Client: What is the starting design, and how does it sit on its target?

Consultant: It is a nanobody against a Streptomyces GCN5 family acetyltransferase.

The target sequence is: MALRDETLTRTRQASPDDLWPVNELHERCSARSRLLRYQRAKDRLTEREWRLLSDPARGWTFLTHPKDASDHIIGITHLMRLPDEPGAVELAMLVEDAWQSKGLGTALTLRAVALAQATGQHTLMASVLAVNHRALALVRRVCPSCTVAEGGERTFRMRL

The starting nanobody is: QVQLVESGGGVVQTGDSLMLSCTVSGHISSILGVGWFRQTPRKQREFVAAIDSSDGLEIYGNSVKGRFTVSRDNAKNMVYLRMNSLKPEDTAVYFCAVRLFFFGSYYSPGGYGYWGQGTQVTVSS

Predicted complex (target, then binder):
């Protein structure tokens, strides 16, 4: 995948063995990027959390890296099943600060939507803090008709 | 499957303390946390408190911060809500639920599932 600055990236499915490079990404992220992603202070993922996030029965987790640096993870995309709502998935992303604002988040979101459609999901949702202006703008570009709820946090639902 | 059962509700006076319990059973290893919500007639469920299963982070709603404490006993698979300095506006049915989303708000009922049946707390003047 080519970014806005023409840098090439690749995206692959995560495995349980990827915890170390995933936590290297967290370390390079600013505390604010992690706060906006997790809606709490969070420095790294535990082995238990990563096992749950990388379990294919729970959904899809993808790791993005520069084409020539496969161990340098710059982004994580999660598309996770909602246990109470079959056919619904939740989208979340973390992108390293230095790699933000290059079109990567939009491209990964569009690929996640396509995957949800190809796998027969009927709803994609995301929860975004009201102060996360970059993510709010991205969601509005991808889904201008999305349903929005809550004040300090916005929950978006897209019919697929 | 996970099942949750609340207990410990009752009628108390303003200023009293009360402790609610949430017993968690089933496939406990798949849960991300437990949250407490409360509901009065004709209102949506209000977030009260939650505890994260991974690191024990405690999260509180603004109306209860400083008065309520959430805690967990992993050996007994129980989550507790200790409510101090109770006020008449704390009167509600209290529910516990499993946090199922890594990504969504701790505060929204939509991020939770396997809701218990609820326990009534009534705070008299």

Numbering is sequential along each chain. The structures are modeled, so every effect on binding is a prediction, not a measurement.

The nanobody's CDR1 hydrogen-bonds through its backbone to target R48, while D52 and D55 in CDR2 form salt bridges with target R40. CDR3 rests F101, F102 and F103 against a mix of hydrophobic and charged residues, and Y106 against R40.

Client: What does F101K do? That phenylalanine touches target L82, E90 and M125.

Consultant: It is expected to enhance affinity, so this mutant becomes the working design. K101 keeps L82 and E90, and binder D55 gains a salt bridge to target K42. Lysine's long chain can still pack, and its charge may suit the acidic neighborhood.

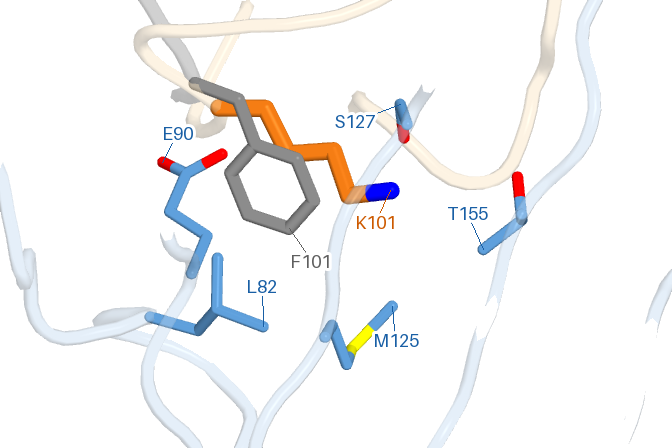
F101K near target L82, E90 and M125, with the old side chain gray, the new one orange and target residues blue. In every panel, a dashed line is a polar contact in that particular model; the description keeps to bonds found in a majority of the models.

Client: How about S29D with K101S? S29's backbone bonds to target R48, and K101 lies against L82 and E90.

Consultant: The pair ranks better and is carried forward. D29 keeps the backbone bond, S101 hydrogen-bonds to E90, and binder F102 shifts toward target Y38 and L45. Either swap could be responsible.

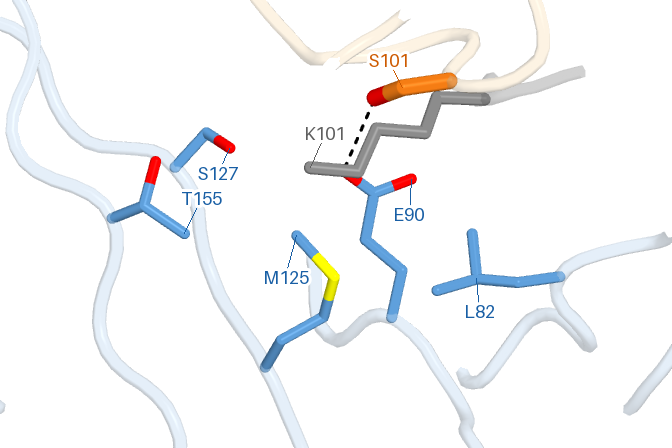
K101S beside target L82, E90 and M125.

Client: And D55E with Y114R? D55 pairs with target R40, while Y114 in CDR3 only grazes P83.

Consultant: The predicted effect is negative. R114 forms a salt bridge with target D84, but E55 leaves R40 for T46. Glutamate keeps the charge, so its extra length may be the problem.

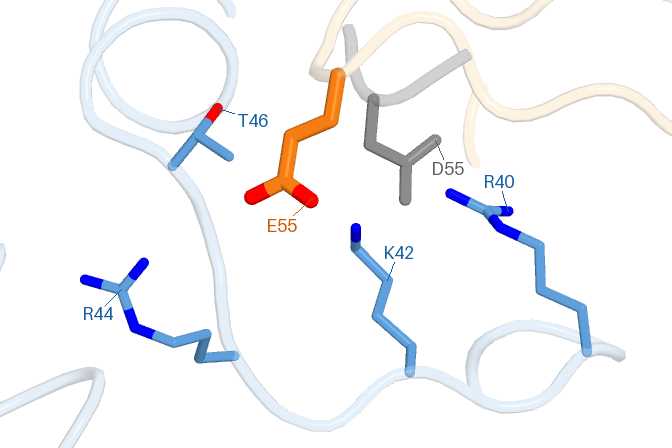
D55E among target R40, K42 and T46.

Client: What about F102R with Y106P? F102 contacts target Y38, L45, E49 and L53, and Y106 leans on R40.

Consultant: This mutant ranks far worse, with no reliable placement on the target. A charge on a hydrophobic patch or a proline constraining the loop could each do harm.

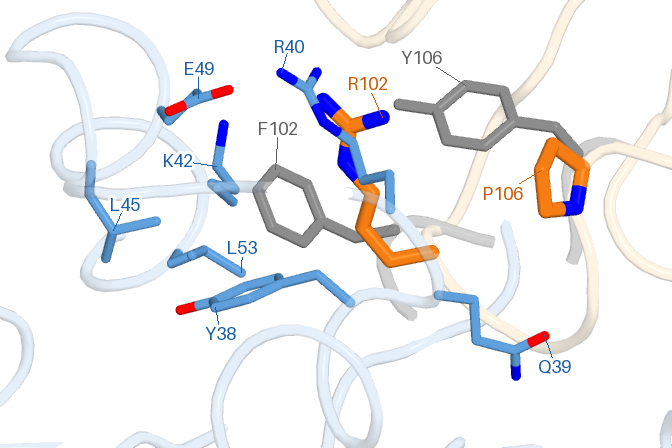
F102R and Y106P, overlaid on the earlier design's pose, near target Y38, R40 and L53.

Client: Suppose F102L takes that same patch, along with S105N, where serine packs and backbone-bonds with target E153?

Consultant: That is expected to reduce affinity sharply. L102 gains a backbone bond to target R37 but loses Y38 and L45, and N105 trades E153 for S127. Binder F103 also loses Y38 and Q39, suggesting a wider disturbance of the loop.

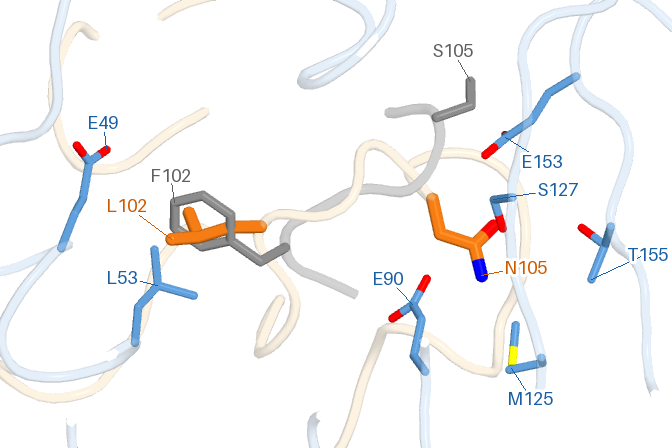
F102L and S105N with target E49, L53, S127 and E153.

Client: How do D55M and S101A fare? The old residues bond to target R40 and E90, respectively.

Consultant: The predicted effect is strongly negative, and the model finds no convincing pose. Neither replacement can make the original polar bond, though their shares of the loss are unclear.

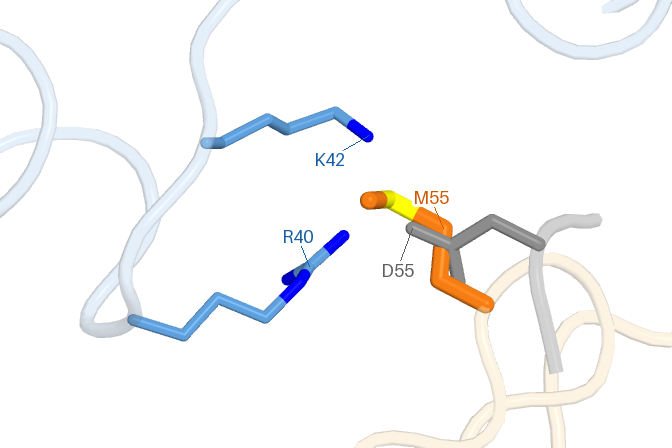
D55M near target R40 and K42.

Client: What if F102Y adds a hydroxyl at the Y38 patch, and Y106F removes one beside target R40?

Consultant: The ranking is essentially unchanged, so the working design stays. The pose shifts: Y102 contacts target L52 and M80 and bonds to R58 and E90, while F106 stays on R40. Those gains may offset the loss of CDR1's bonds to R48 and binder D52's salt bridge.

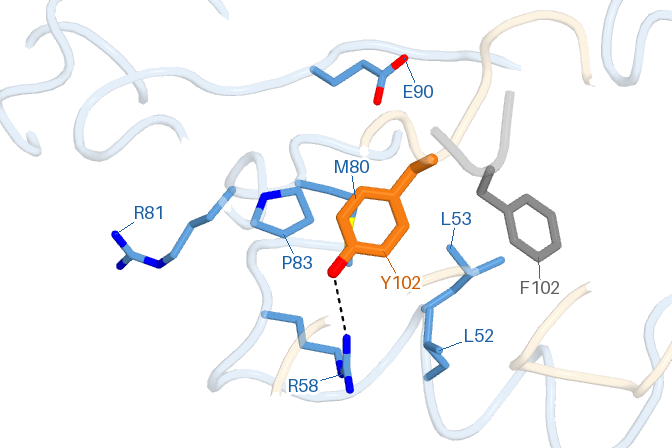
F102Y with target L52, R58, M80 and E90.

Client: And S30W with F103E? S30 skims target R48, L52 and R58. F103 nestles among R37, Y38, L53, H78, E90 and A92, its backbone bonding to Q39.

Consultant: Together they rank much worse. W30 reaches R58, but E103 gives up R37, Y38 and L53 and sits near the like-charged E90. Repulsion and lost packing are plausible causes, although W30 may contribute.

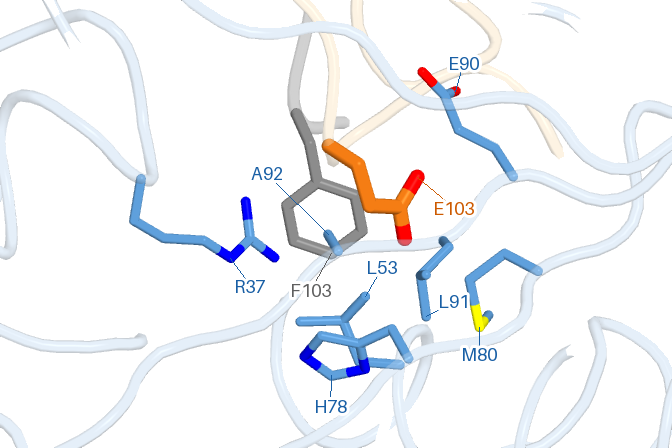
F103E among target H78, M80, E90 and A92.

Client: What does F102L do alone, replacing the ring against target Y38, L45, E49 and L53?

Consultant: It is expected to reduce affinity greatly. Leucine retains only L53, and neighboring F103 loses Y38. Hydrophobicity alone seems insufficient, and the patch probably needs a broad aromatic ring.

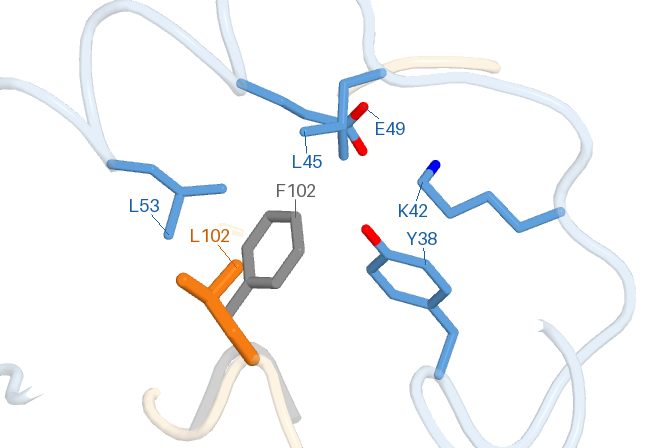
F102L near target Y38, L45, E49 and L53.

Client: And F103W, in the pocket lined by target R37, Y38, L53, H78, E90 and A92?

Consultant: It ranks worse. Tryptophan adds M80 and a hydrogen bond to E90, but loses Y38, while binder F102 loses Y38 and L45. The bigger ring may displace its neighbor.

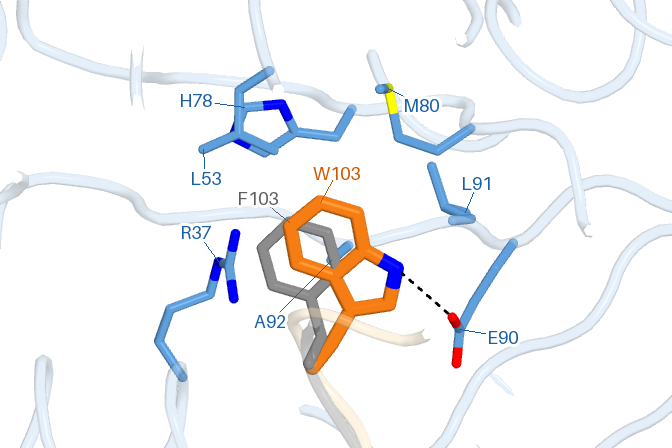
F103W among target R37, H78, M80 and E90.

Client: What about S101K with G104V? S101 bonds to target E90, and G104 lightly brushes Q39, E90, S127 and E153.

Consultant: The predicted effect is positive, and both swaps enter the working design. K101 packs against target L82 and M125, and binder Y106 gains a hydrogen bond to R40. V104 makes only glancing contacts. It might steady the loop, but its contribution is not isolated.

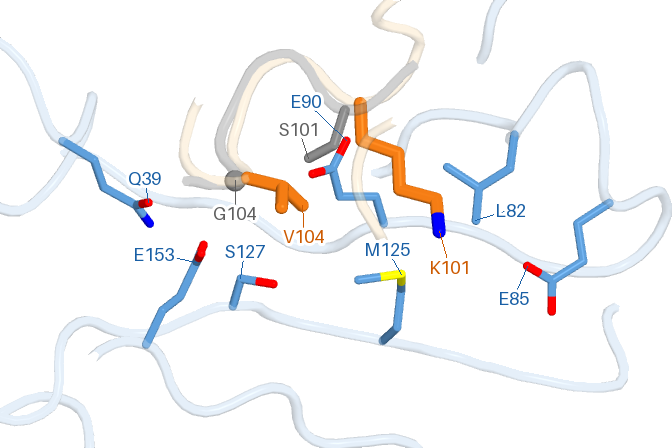
G104V and S101K near target L82, E90, M125 and E153.

Client: How about D52E with Y114N? D52 pairs with target R40 close to E49, and Y114 is just within reach of P83 and D84.

Consultant: Affinity is expected to fall. E52 keeps the salt bridge, and N114 has no stable contact. Binder S54 loses a bond to target R48, and F102 slides off Y38 and L45. The local contacts don't explain those shifts.

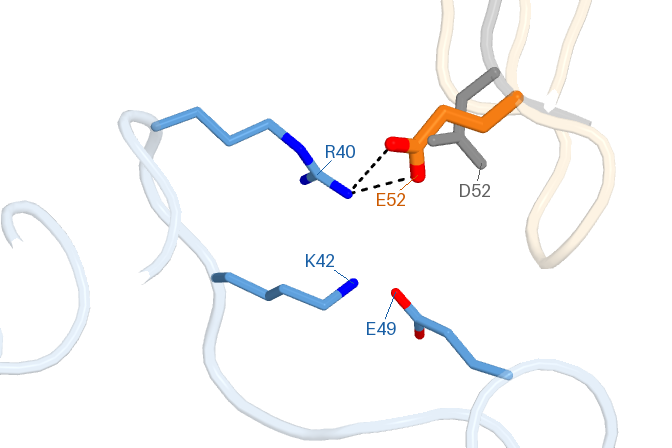
D52E near target R40, K42 and E49.

Client: And D55Y with Y114R, changing the salt bridge to target R40 and that faint touch on P83 and D84?

Consultant: This mutant ranks far worse. R114 again pairs with D84, but Y55 settles on T46, and binder I31 and S54 lose their bonds to R48. The new salt bridge apparently cannot make up for these losses.

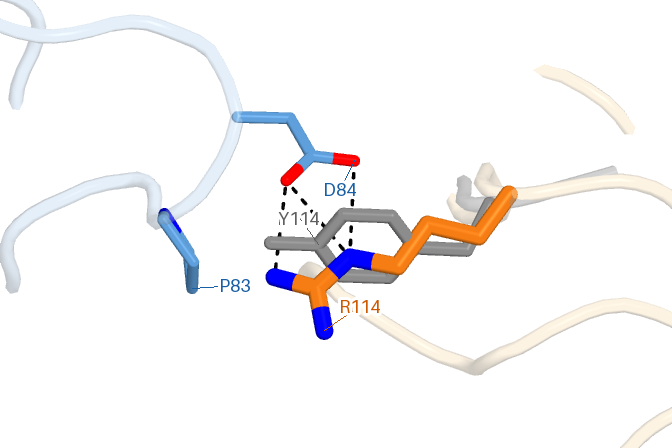
Y114R beside target P83 and D84.

Client: What happens with D29Y and Y106A? D29's backbone bonds to target R48, and Y106 both packs and bonds with R40.

Consultant: The predicted effect is negative. Y29 merely grazes target L52, A106 has no lasting contact, and binder L57 loses R40. Loosening the hold on both arginines probably matters.

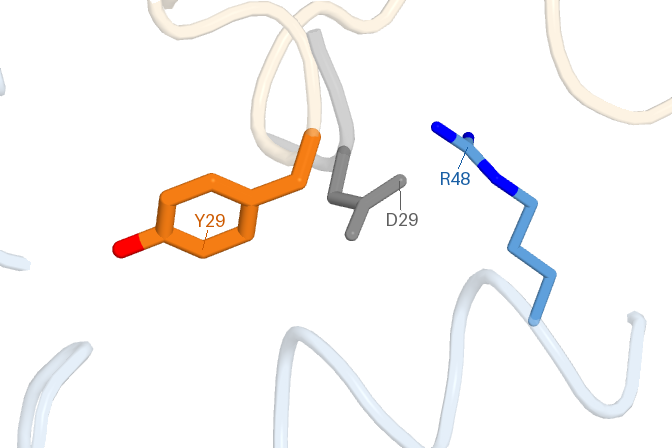
D29Y near target R48.

Client: And D55E with Y106G, where both old residues hold target R40?

Consultant: A large drop in affinity is expected. E55 again turns to T46, G106 makes no steady contact, and binder L57 lets go too. R40 loses several partners at once, a likely cause.

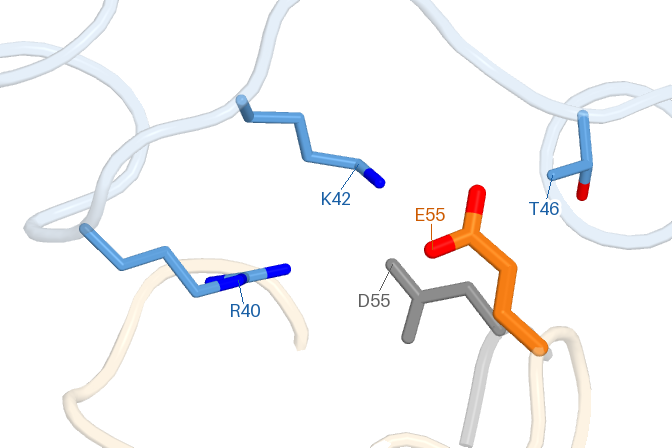
D55E with target R40, K42 and T46.

Client: What about L57E with Y106D, putting acids where leucine and tyrosine lie against target R40?

Consultant: They rank much worse. D106 forms a salt bridge with R40, but E57 finds no stable partner and binder D55 loses its own bridge. Crowded acids may compete for the arginine while sacrificing the packing around it.

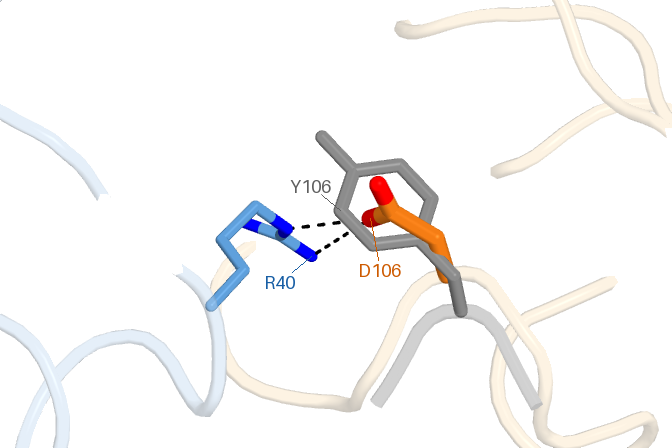
Y106D beside target R40.

Client: Which design is best overall?

Consultant: The one carrying S29D, F101K and G104V. It ranks far better than the start, and its interface is predicted with confidence.

Its sequence is: QVQLVESGGGVVQTGDSLMLSCTVSGHIDSILGVGWFRQTPRKQREFVAAIDSSDGLEIYGNSVKGRFTVSRDNAKNMVYLRMNSLKPEDTAVYFCAVRLKFFVSYYSPGGYGYWGQGTQVTVSS

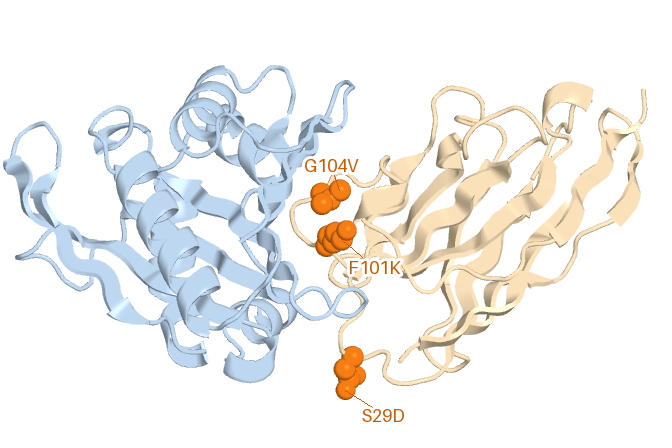
The final complex, target pale blue and binder pale orange, with side chains that differ from the start as orange spheres.

Client: So what does this target want from a binder?

Consultant: The predictions favor two aromatic anchors in CDR3: F102 against target Y38, L45, E49 and L53, and F103 in the pocket by R37, H78 and A92. Tyrosine appears tolerable at 102, with a shifted pose. Around target R40, they favor short acids at binder 52 and 55, with L57 and an aromatic at 106 for packing. Every mutant replacing D55 ranks worse, though each carries a second swap.

They also favor keeping the backbone bonds from binder 29 and 31 to target R48. Position 101, near target E90, does well with lysine or serine, and valine fits at 104 alongside lysine.

The predictions argue against leucine at 102 and tryptophan at 103. Less certainly, since those swaps come in pairs, they discourage charged residues at either anchor and extra acids that cost the packing around R40.